Our target is a nucleotidyltransferase domain-containing protein from a Candidatus Bathyarchaeota archaeon, and the sequence we use may be just one domain of it. The site we are looking at is a largely helical surface, where charged side chains surround a patch of small residues.

Here is the target: MRDLEDLAEALRGVLSGEEKVLAAYLFGSKARGESSPESDVDVAVLLSELPENLLDFYLSLAGRLVEAAGNVDLVIANLAPPALNFQVISRGRLVYCRDERARIAFEARVLDEFMDLSRALRRYDECMLEEILSR

And here is the nanobody we start from: EVQLVESGGGVVQPGGSLRLSCVASRITFSTDVMAWYRQTPGNQRDWLATILNSGSANYADSVKGRFTVSRDNAKNTVYLQMNSLRPEDTALYYCRDLAYDYWGQGTLVTVSS

In silico complex, binder last:
Amino acid sequence: MRDLEDLAEALRGVLSGEEKVLAAYLFGSKARGESSPESDVDVAVLLSELPENLLDFYLSLAGRLVEAAGNVDLVIANLAPPALNFQVISRGRLVYCRDERARIAFEARVLDEFMDLSRALRRYDECMLEEILSR
Amino acid sequence: EVQLVESGGGVVQPGGSLRLSCVASRITFSTDVMAWYRQTPGNQRDWLATILNSGSANYADSVKGRFTVSRDNAKNTVYLQMNSLRPEDTALYYCRDLAYDYWGQGTLVTVSS
């Protein structure tokens, strides 16, 4: 089993060349130390902007990450659902950061989006309960 | 412009040894993950070895035990020590900086009896 520091070093050694990558997180079972050697490496990256050809960017970066770190599942945090990004920032491990202010702003946005979703779900449940009780 | 230069290729007999070098001119070399590949005519490039800044390395099964990758970060250089060479090791050998989508020009290794 590859230790977590070797894994983080491998990820940083690829990500440092990508100027668009502002920050990156290791998450999932590898971040929690609950994995086997064959488990996927879940990596989320925050970009400064989406590239014009996102598919080419994704495939190039993911391929190099696989070469460096093994079975990588790459997530573009800019496009990920709020629940996934909340998991990333709350249970993941920051392994690379080029722009600390942008990272903090991203995490604040994720928290705001997740709390808005949670409030909307609670309001829906309250409305459904009220309708049932009023019958 | 070329930023990776491989050297050290040549002709060697089976069972012989060669050491390849890859010199990088990029300022960030010391943080980058570096890798070696080889290619025979009509085939895709095959991964051989990867080395981290710390010196931690991984190898393809086909070369494990015979090839050793190392790096000298003060010289921006990665080495591939190839021992017990076989005719099937004949190929064009490339280094790659995995922080960027670049390849070197390659250095030819010929193993012939």

We number sequentially along each chain, with no antibody scheme. On the target, the small residues include A10, G13, V14, G17 and A68, and around them lie the acidic D6, E9 and E67 and the basic R64. The nanobody approaches with its three CDR loops and part of its framework.

Every structure and outcome I describe is computed by a model, not measured. Each candidate carries one mutation in the nanobody, made on the best design so far, which I call the incumbent.

We begin in CDR3. With L98G in place, predicted binding to the target is far weaker than for the incumbent. The leucine lies against the target's E67 and A68, while its backbone hydrogen-bonds to R64. Glycine removes the side chain and frees the backbone, and the model can no longer place the nanobody with confidence. Probably the leucine both fills this space and steadies the loop. We keep it.

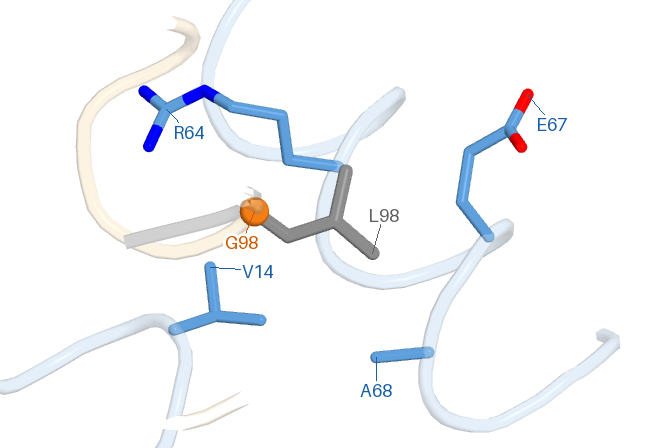
L98G laid onto the incumbent's pose, with the old side chain gray, the new residue orange, and the target's V14, R64, E67 and A68 blue. Here and below, any dashes link polar atoms that lie close in one sampled model; some don't hold up in repeat predictions, and the text doesn't count them.

Next we evaluate S54Y, in CDR2. This candidate is predicted to bind far more weakly than the incumbent. The serine hydrogen-bonds to the target's E9 through both its backbone and its side chain. Tyrosine also has a hydroxyl, but at the far end of a large ring, where it presumably cannot make the same short-range bond. No reliable pose emerges, and the serine stays.

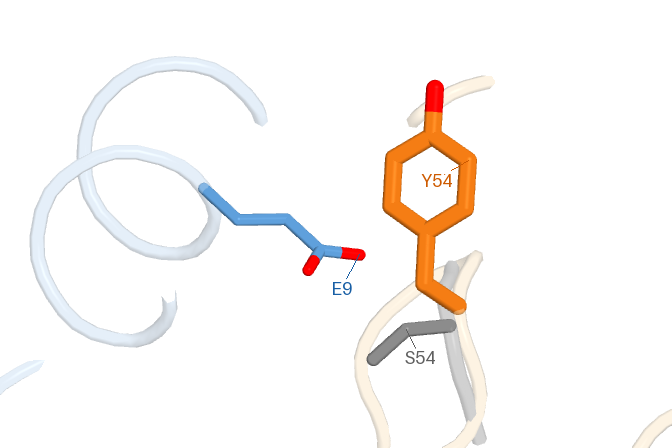
S54Y superimposed on the incumbent's pose, beside the target's E9.

Once L52E is made, also in CDR2, the nanobody is expected to grip the target far more loosely than the incumbent does. The leucine rests on the target's D6, E9 and A10. A glutamate would trade that nonpolar surface for a negative charge between acidic neighbors, which may explain why the model finds no convincing arrangement. We set it aside.

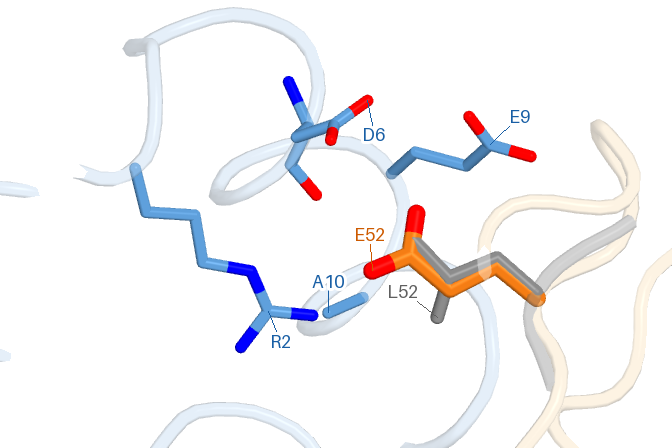
L52E laid onto the incumbent's pose, with the target's R2, D6, E9 and A10.

With R96H in CDR3, computed binding is much weaker than for the incumbent. You might have expected relief, since the nanobody's R96 sits against the target's R64, one positive charge near another. Yet with the shorter, mostly neutral histidine, the pose becomes uncertain. I infer that the arginine's reach or packing is worth more than the repulsion costs, and it remains.

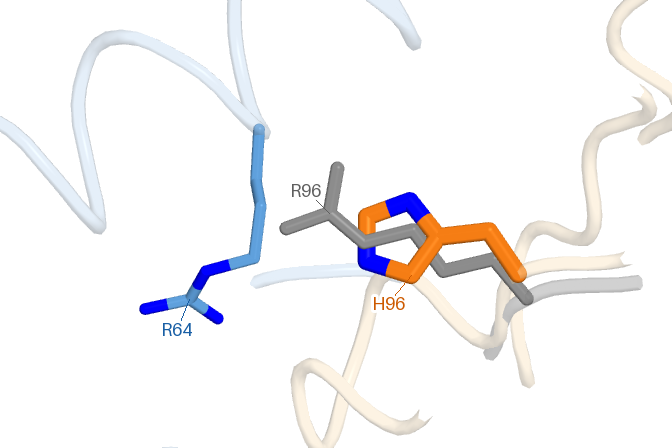
R96H in close-up, with the target's R64.

We evaluate D101E, further along CDR3, and this candidate is predicted to bind more weakly than the incumbent. The aspartate only grazes the target's S60. Glutamate keeps the charge and adds a methylene, yet leaves the model unsure of the pose. So faint a contact does not explain the loss, and we stay with aspartate.

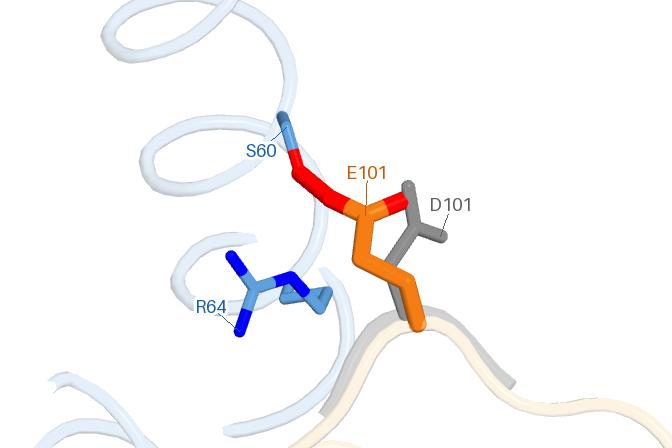
D101E in close-up, with the target's S60 and R64.

Once L98V is made, the modelled grip is far looser than the incumbent's. Valine is nonpolar like leucine, but it is shorter and branches right beside the backbone. It may fall short of the target's E67 and A68, or disturb the backbone bond to R64, though without a dependable pose we cannot tell which. Leucine keeps its place.

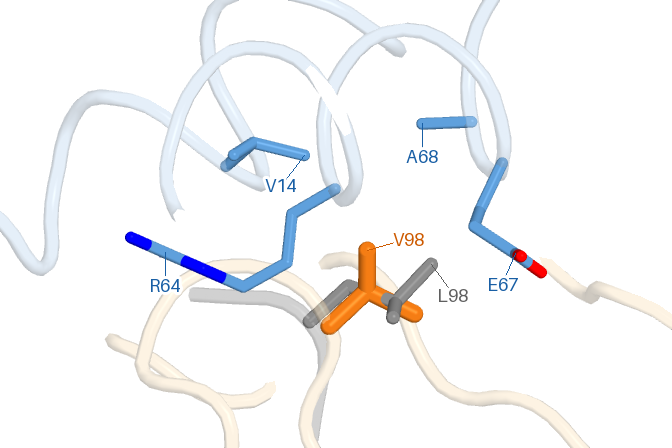
L98V overlaid on the incumbent's pose, near the target's V14, R64, E67 and A68.

With N58E in CDR2, predicted binding falls far below the incumbent's. The asparagine just brushes the target's R2, so a glutamate might have offered a salt bridge, but the model settles on no clear pose. The old contact does not account for this. One possibility is that a site already rich in acids disfavors another negative charge. The mutation is dropped.

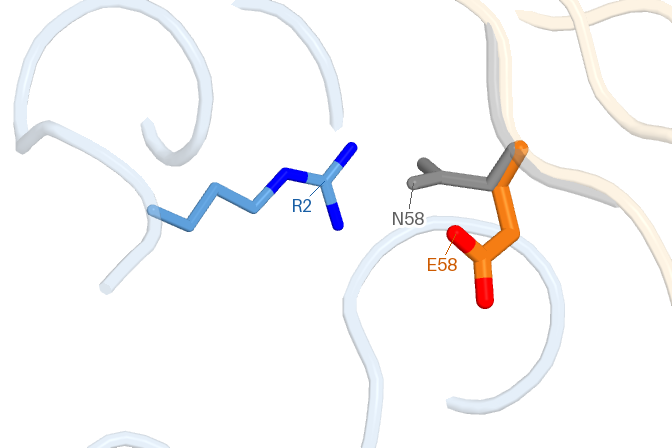
N58E laid onto the incumbent's pose, with the target's R2.

Now we evaluate V33Y, in CDR1. This candidate is expected to bind much more weakly than the incumbent. The valine nestles against the target's A10, G13 and A68, and its backbone hydrogen-bonds to the backbone of G13. Such small target residues let the chains come very close, so a tyrosine ring probably has no room. The placement becomes unreliable, and we retain valine.

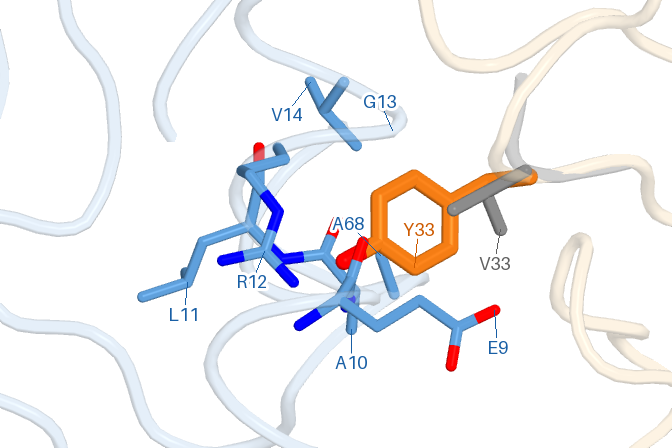
V33Y superimposed on the incumbent's pose, among the target's E9, A10, L11, R12, G13, V14 and A68.

Once Y100L is made in CDR3, the nanobody is predicted to grip the target more tightly than the incumbent does. The tyrosine lay against the target's G17, which the leucine only skims. The gain appears next door, where the nanobody's D101 now presses against the target's R64 and forms a salt bridge with it. Meanwhile, the nanobody's L52 loses touch with the target's D6. Removing the ring may let CDR3 settle so that the opposite charges meet. We carry Y100L forward in a new incumbent.

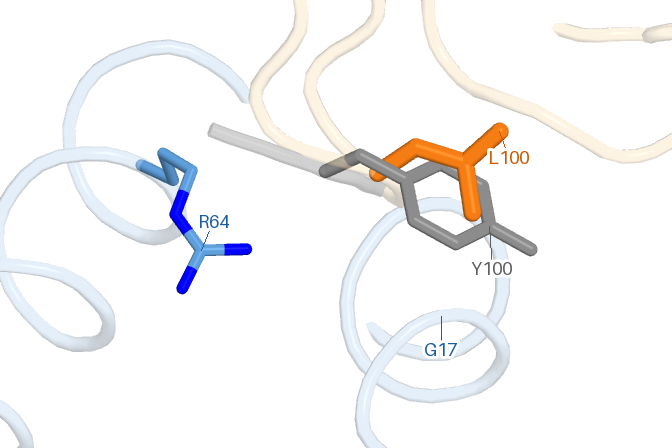
Y100L in close-up, with the target's G17 and R64.

With D101N added, predicted binding is far weaker than for this incumbent. The aspartate now has a hydrogen bond to the target's S60 as well as its packing and salt bridge with R64. Asparagine is nearly the same shape but uncharged, and it yields no trustworthy pose. Taken with the earlier glutamate, this suggests that both charge and length matter. Aspartate stays.

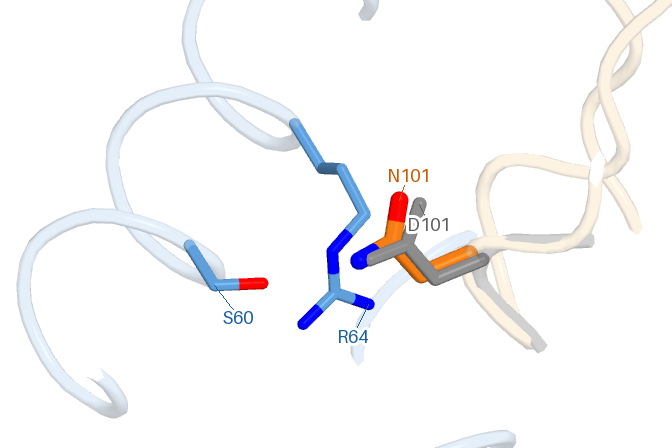
D101N laid onto the incumbent's pose, with the target's S60 and R64.

We evaluate L98I, and this candidate's computed binding is much weaker than the incumbent's. Here the leucine touches the target's R64, E67 and A68 and still has its backbone bond to R64. Isoleucine has the same atoms, but it branches beside the backbone as valine does, and again the pose is in doubt. The position seems to call for leucine's particular shape, so we keep it.

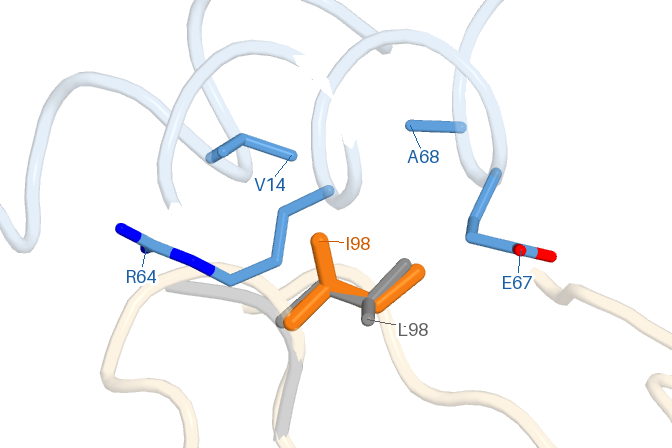
L98I overlaid on the incumbent's pose, near the target's V14, R64, E67 and A68.

Once R96D is made, the expected grip is far looser than the incumbent's. On paper, this turns repulsion from the target's R64 into attraction, but the model cannot dock the candidate convincingly. Like histidine, aspartate is too short to reproduce arginine's packing, and it also brings a negative charge toward a helix that carries the target's E67. Either could contribute. We hold on to arginine.

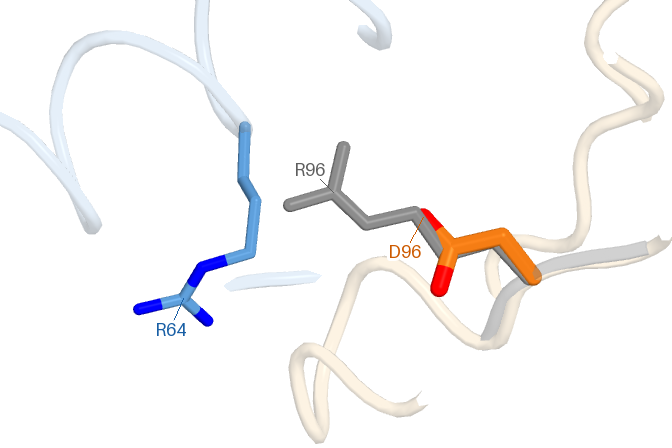
R96D laid onto the incumbent's pose, with the target's R64.

With S54Y in place, this time alongside Y100L, predicted binding is again far weaker than for the incumbent. The serine still holds the target's E9 by backbone and side chain, and tyrosine again leaves no credible pose. The change in CDR3 apparently does nothing to make a ring acceptable here, and serine remains.

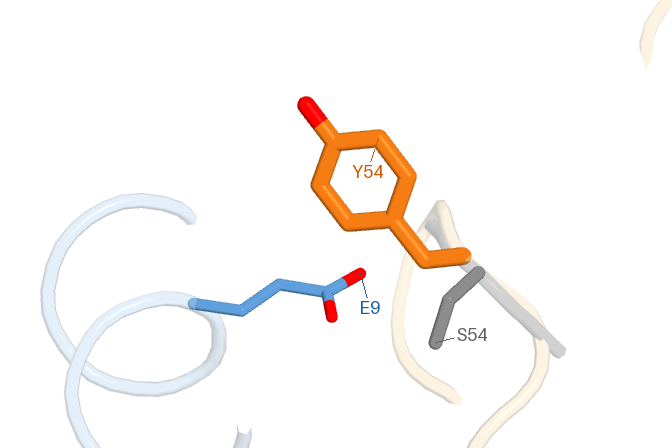
S54Y superimposed on the pose of the incumbent carrying Y100L, beside the target's E9.

We evaluate S56D, nearby in CDR2. This candidate is modelled as binding far more weakly than the incumbent. The serine hydrogen-bonds to the target's D6. Aspartate would replace a hydroxyl donor with a carboxylate facing another carboxylate, a likely reason that the pose loses definition. We discard it.

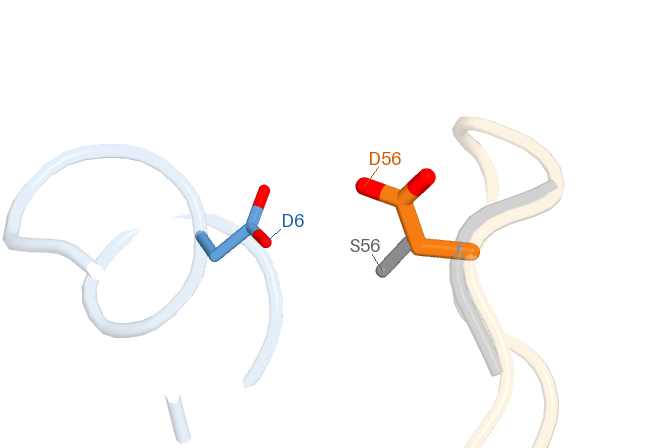
S56D laid onto the incumbent's pose, with the target's D6.

Once A99N is made in CDR3, the nanobody is predicted to hold the target much more loosely than the incumbent does. The alanine's methyl group meets the target's V14, and its backbone hydrogen-bonds to R64. Asparagine is larger and polar, probably a poor match for a snug nonpolar contact, and the model offers no firm placement. Alanine stays.

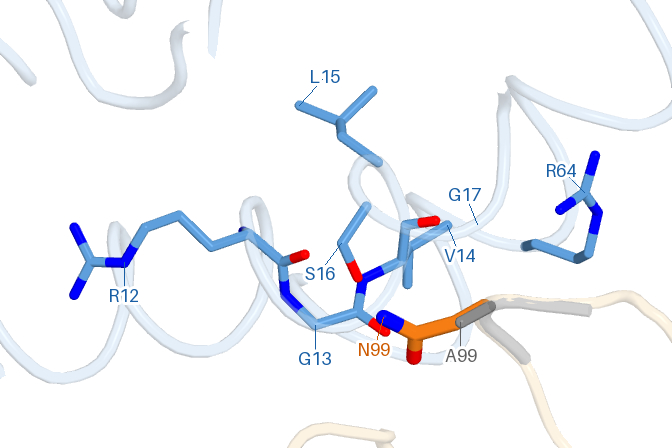
A99N overlaid on the incumbent's pose, with the target's R12 through G17 and R64.

With N53K in CDR2, predicted binding is stronger than for the incumbent. Both asparagine and lysine hydrogen-bond to the target's E9 through the backbone, and no new salt bridge appears. The nanobody's V33 actually gives up its contact with the target's A10 and its backbone bond to G13. These contacts do not explain the gain, though a positive charge near the target's acids could help at longer range. N53K joins Y100L in the incumbent.

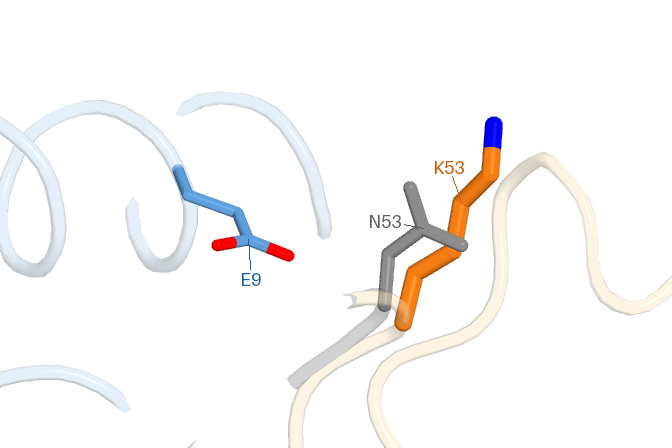
N53K in close-up, with the target's E9.

We evaluate N58R, and this candidate is expected to bind about as strongly as the incumbent. Where asparagine hardly reaches the target's R2, arginine hydrogen-bonds to the backbone of the target's V66 and E67 and leans on A69. The position therefore tolerates a long positive side chain far better than it did glutamate. The new contacts bring no clear advantage, perhaps because pinning down a flexible arginine has its own cost. The incumbent keeps its asparagine.

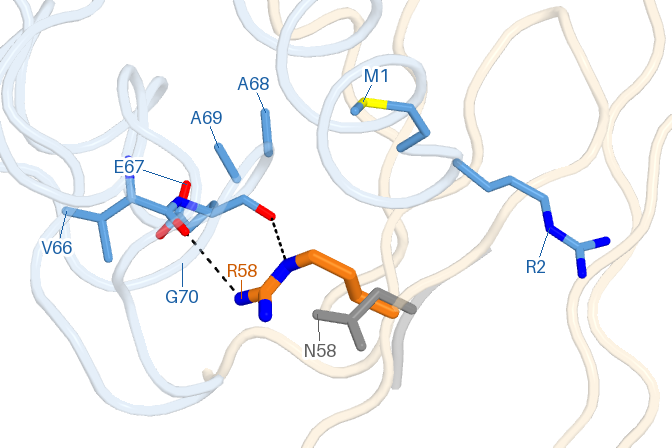
N58R in close-up, with the target's M1, R2 and V66 through G70.

Once D32P is made in CDR1, the modelled grip is tighter than the incumbent's. The aspartate had no lasting contact with the target, whereas proline lies against G13, where the lack of a side chain leaves the helix surface open. Elsewhere, the nanobody's L98 stops packing against the target's R64, and its D101 loses the hydrogen bond to S60. The new contact, a stiffer loop and the removal of a negative charge could each help, and this mutation cannot separate them. We carry it forward.

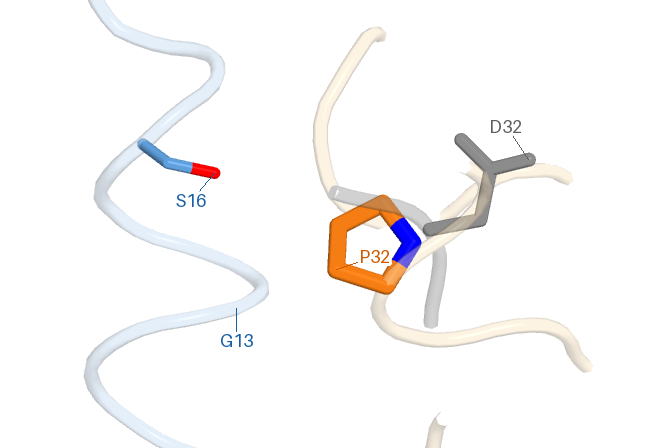
D32P in close-up, with the target's G13 and S16.

That brings us to the best design overall, which combines Y100L, N53K and D32P. It is predicted to bind far better than the starting nanobody, and the model is confident of its interface.

Here is its sequence: EVQLVESGGGVVQPGGSLRLSCVASRITFSTPVMAWYRQTPGNQRDWLATILKSGSANYADSVKGRFTVSRDNAKNTVYLQMNSLRPEDTALYYCRDLALDYWGQGTLVTVSS

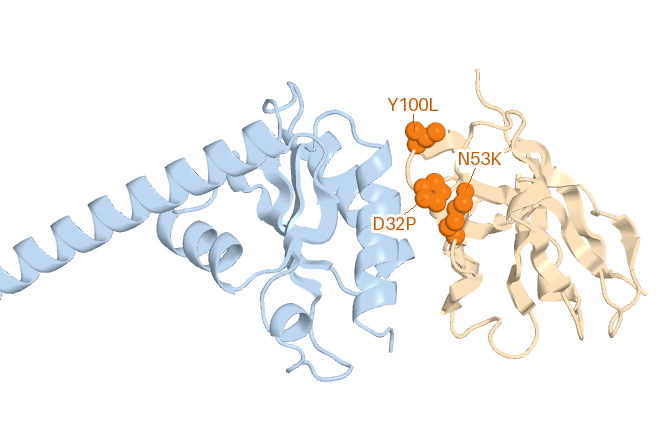
The whole final complex, with the target pale blue, the nanobody pale orange, and the side chains that differ from the start as orange spheres.

So what does this target want from a binder? Over its patch of small residues, the predictions favor compact nonpolar side chains. The nanobody's P32 and V33 cover the target's G13, and V33 and A99 meet its V14. At binder position 100, leucine is preferred to tyrosine, seemingly for what it allows a neighbor to do.

Along the target's acidic stretch, the predictions favor L52 against E9 and A10, small hydroxyl donors at 54 and 56 for E9 and D6, and lysine at 53. Around the target's R64 and E67, they favor leucine specifically at binder position 98 and aspartate at 101 for the salt bridge to R64. They also favor arginine at 96, which in the final design forms a salt bridge with the target's E67 despite sitting near R64. The nanobody's Y37, W47 and T50 engage E67 as well, although no candidate tests them.

As for what to avoid, the predictions argue against acids at binder positions 52, 56, 58 and 96, large rings at 33 and 54, and a larger polar residue at 99. Even the conservative swaps at 98 and 101 fare poorly, so the safest course by these predictions is to preserve the close-fitting contacts and vary the side chains at their edges.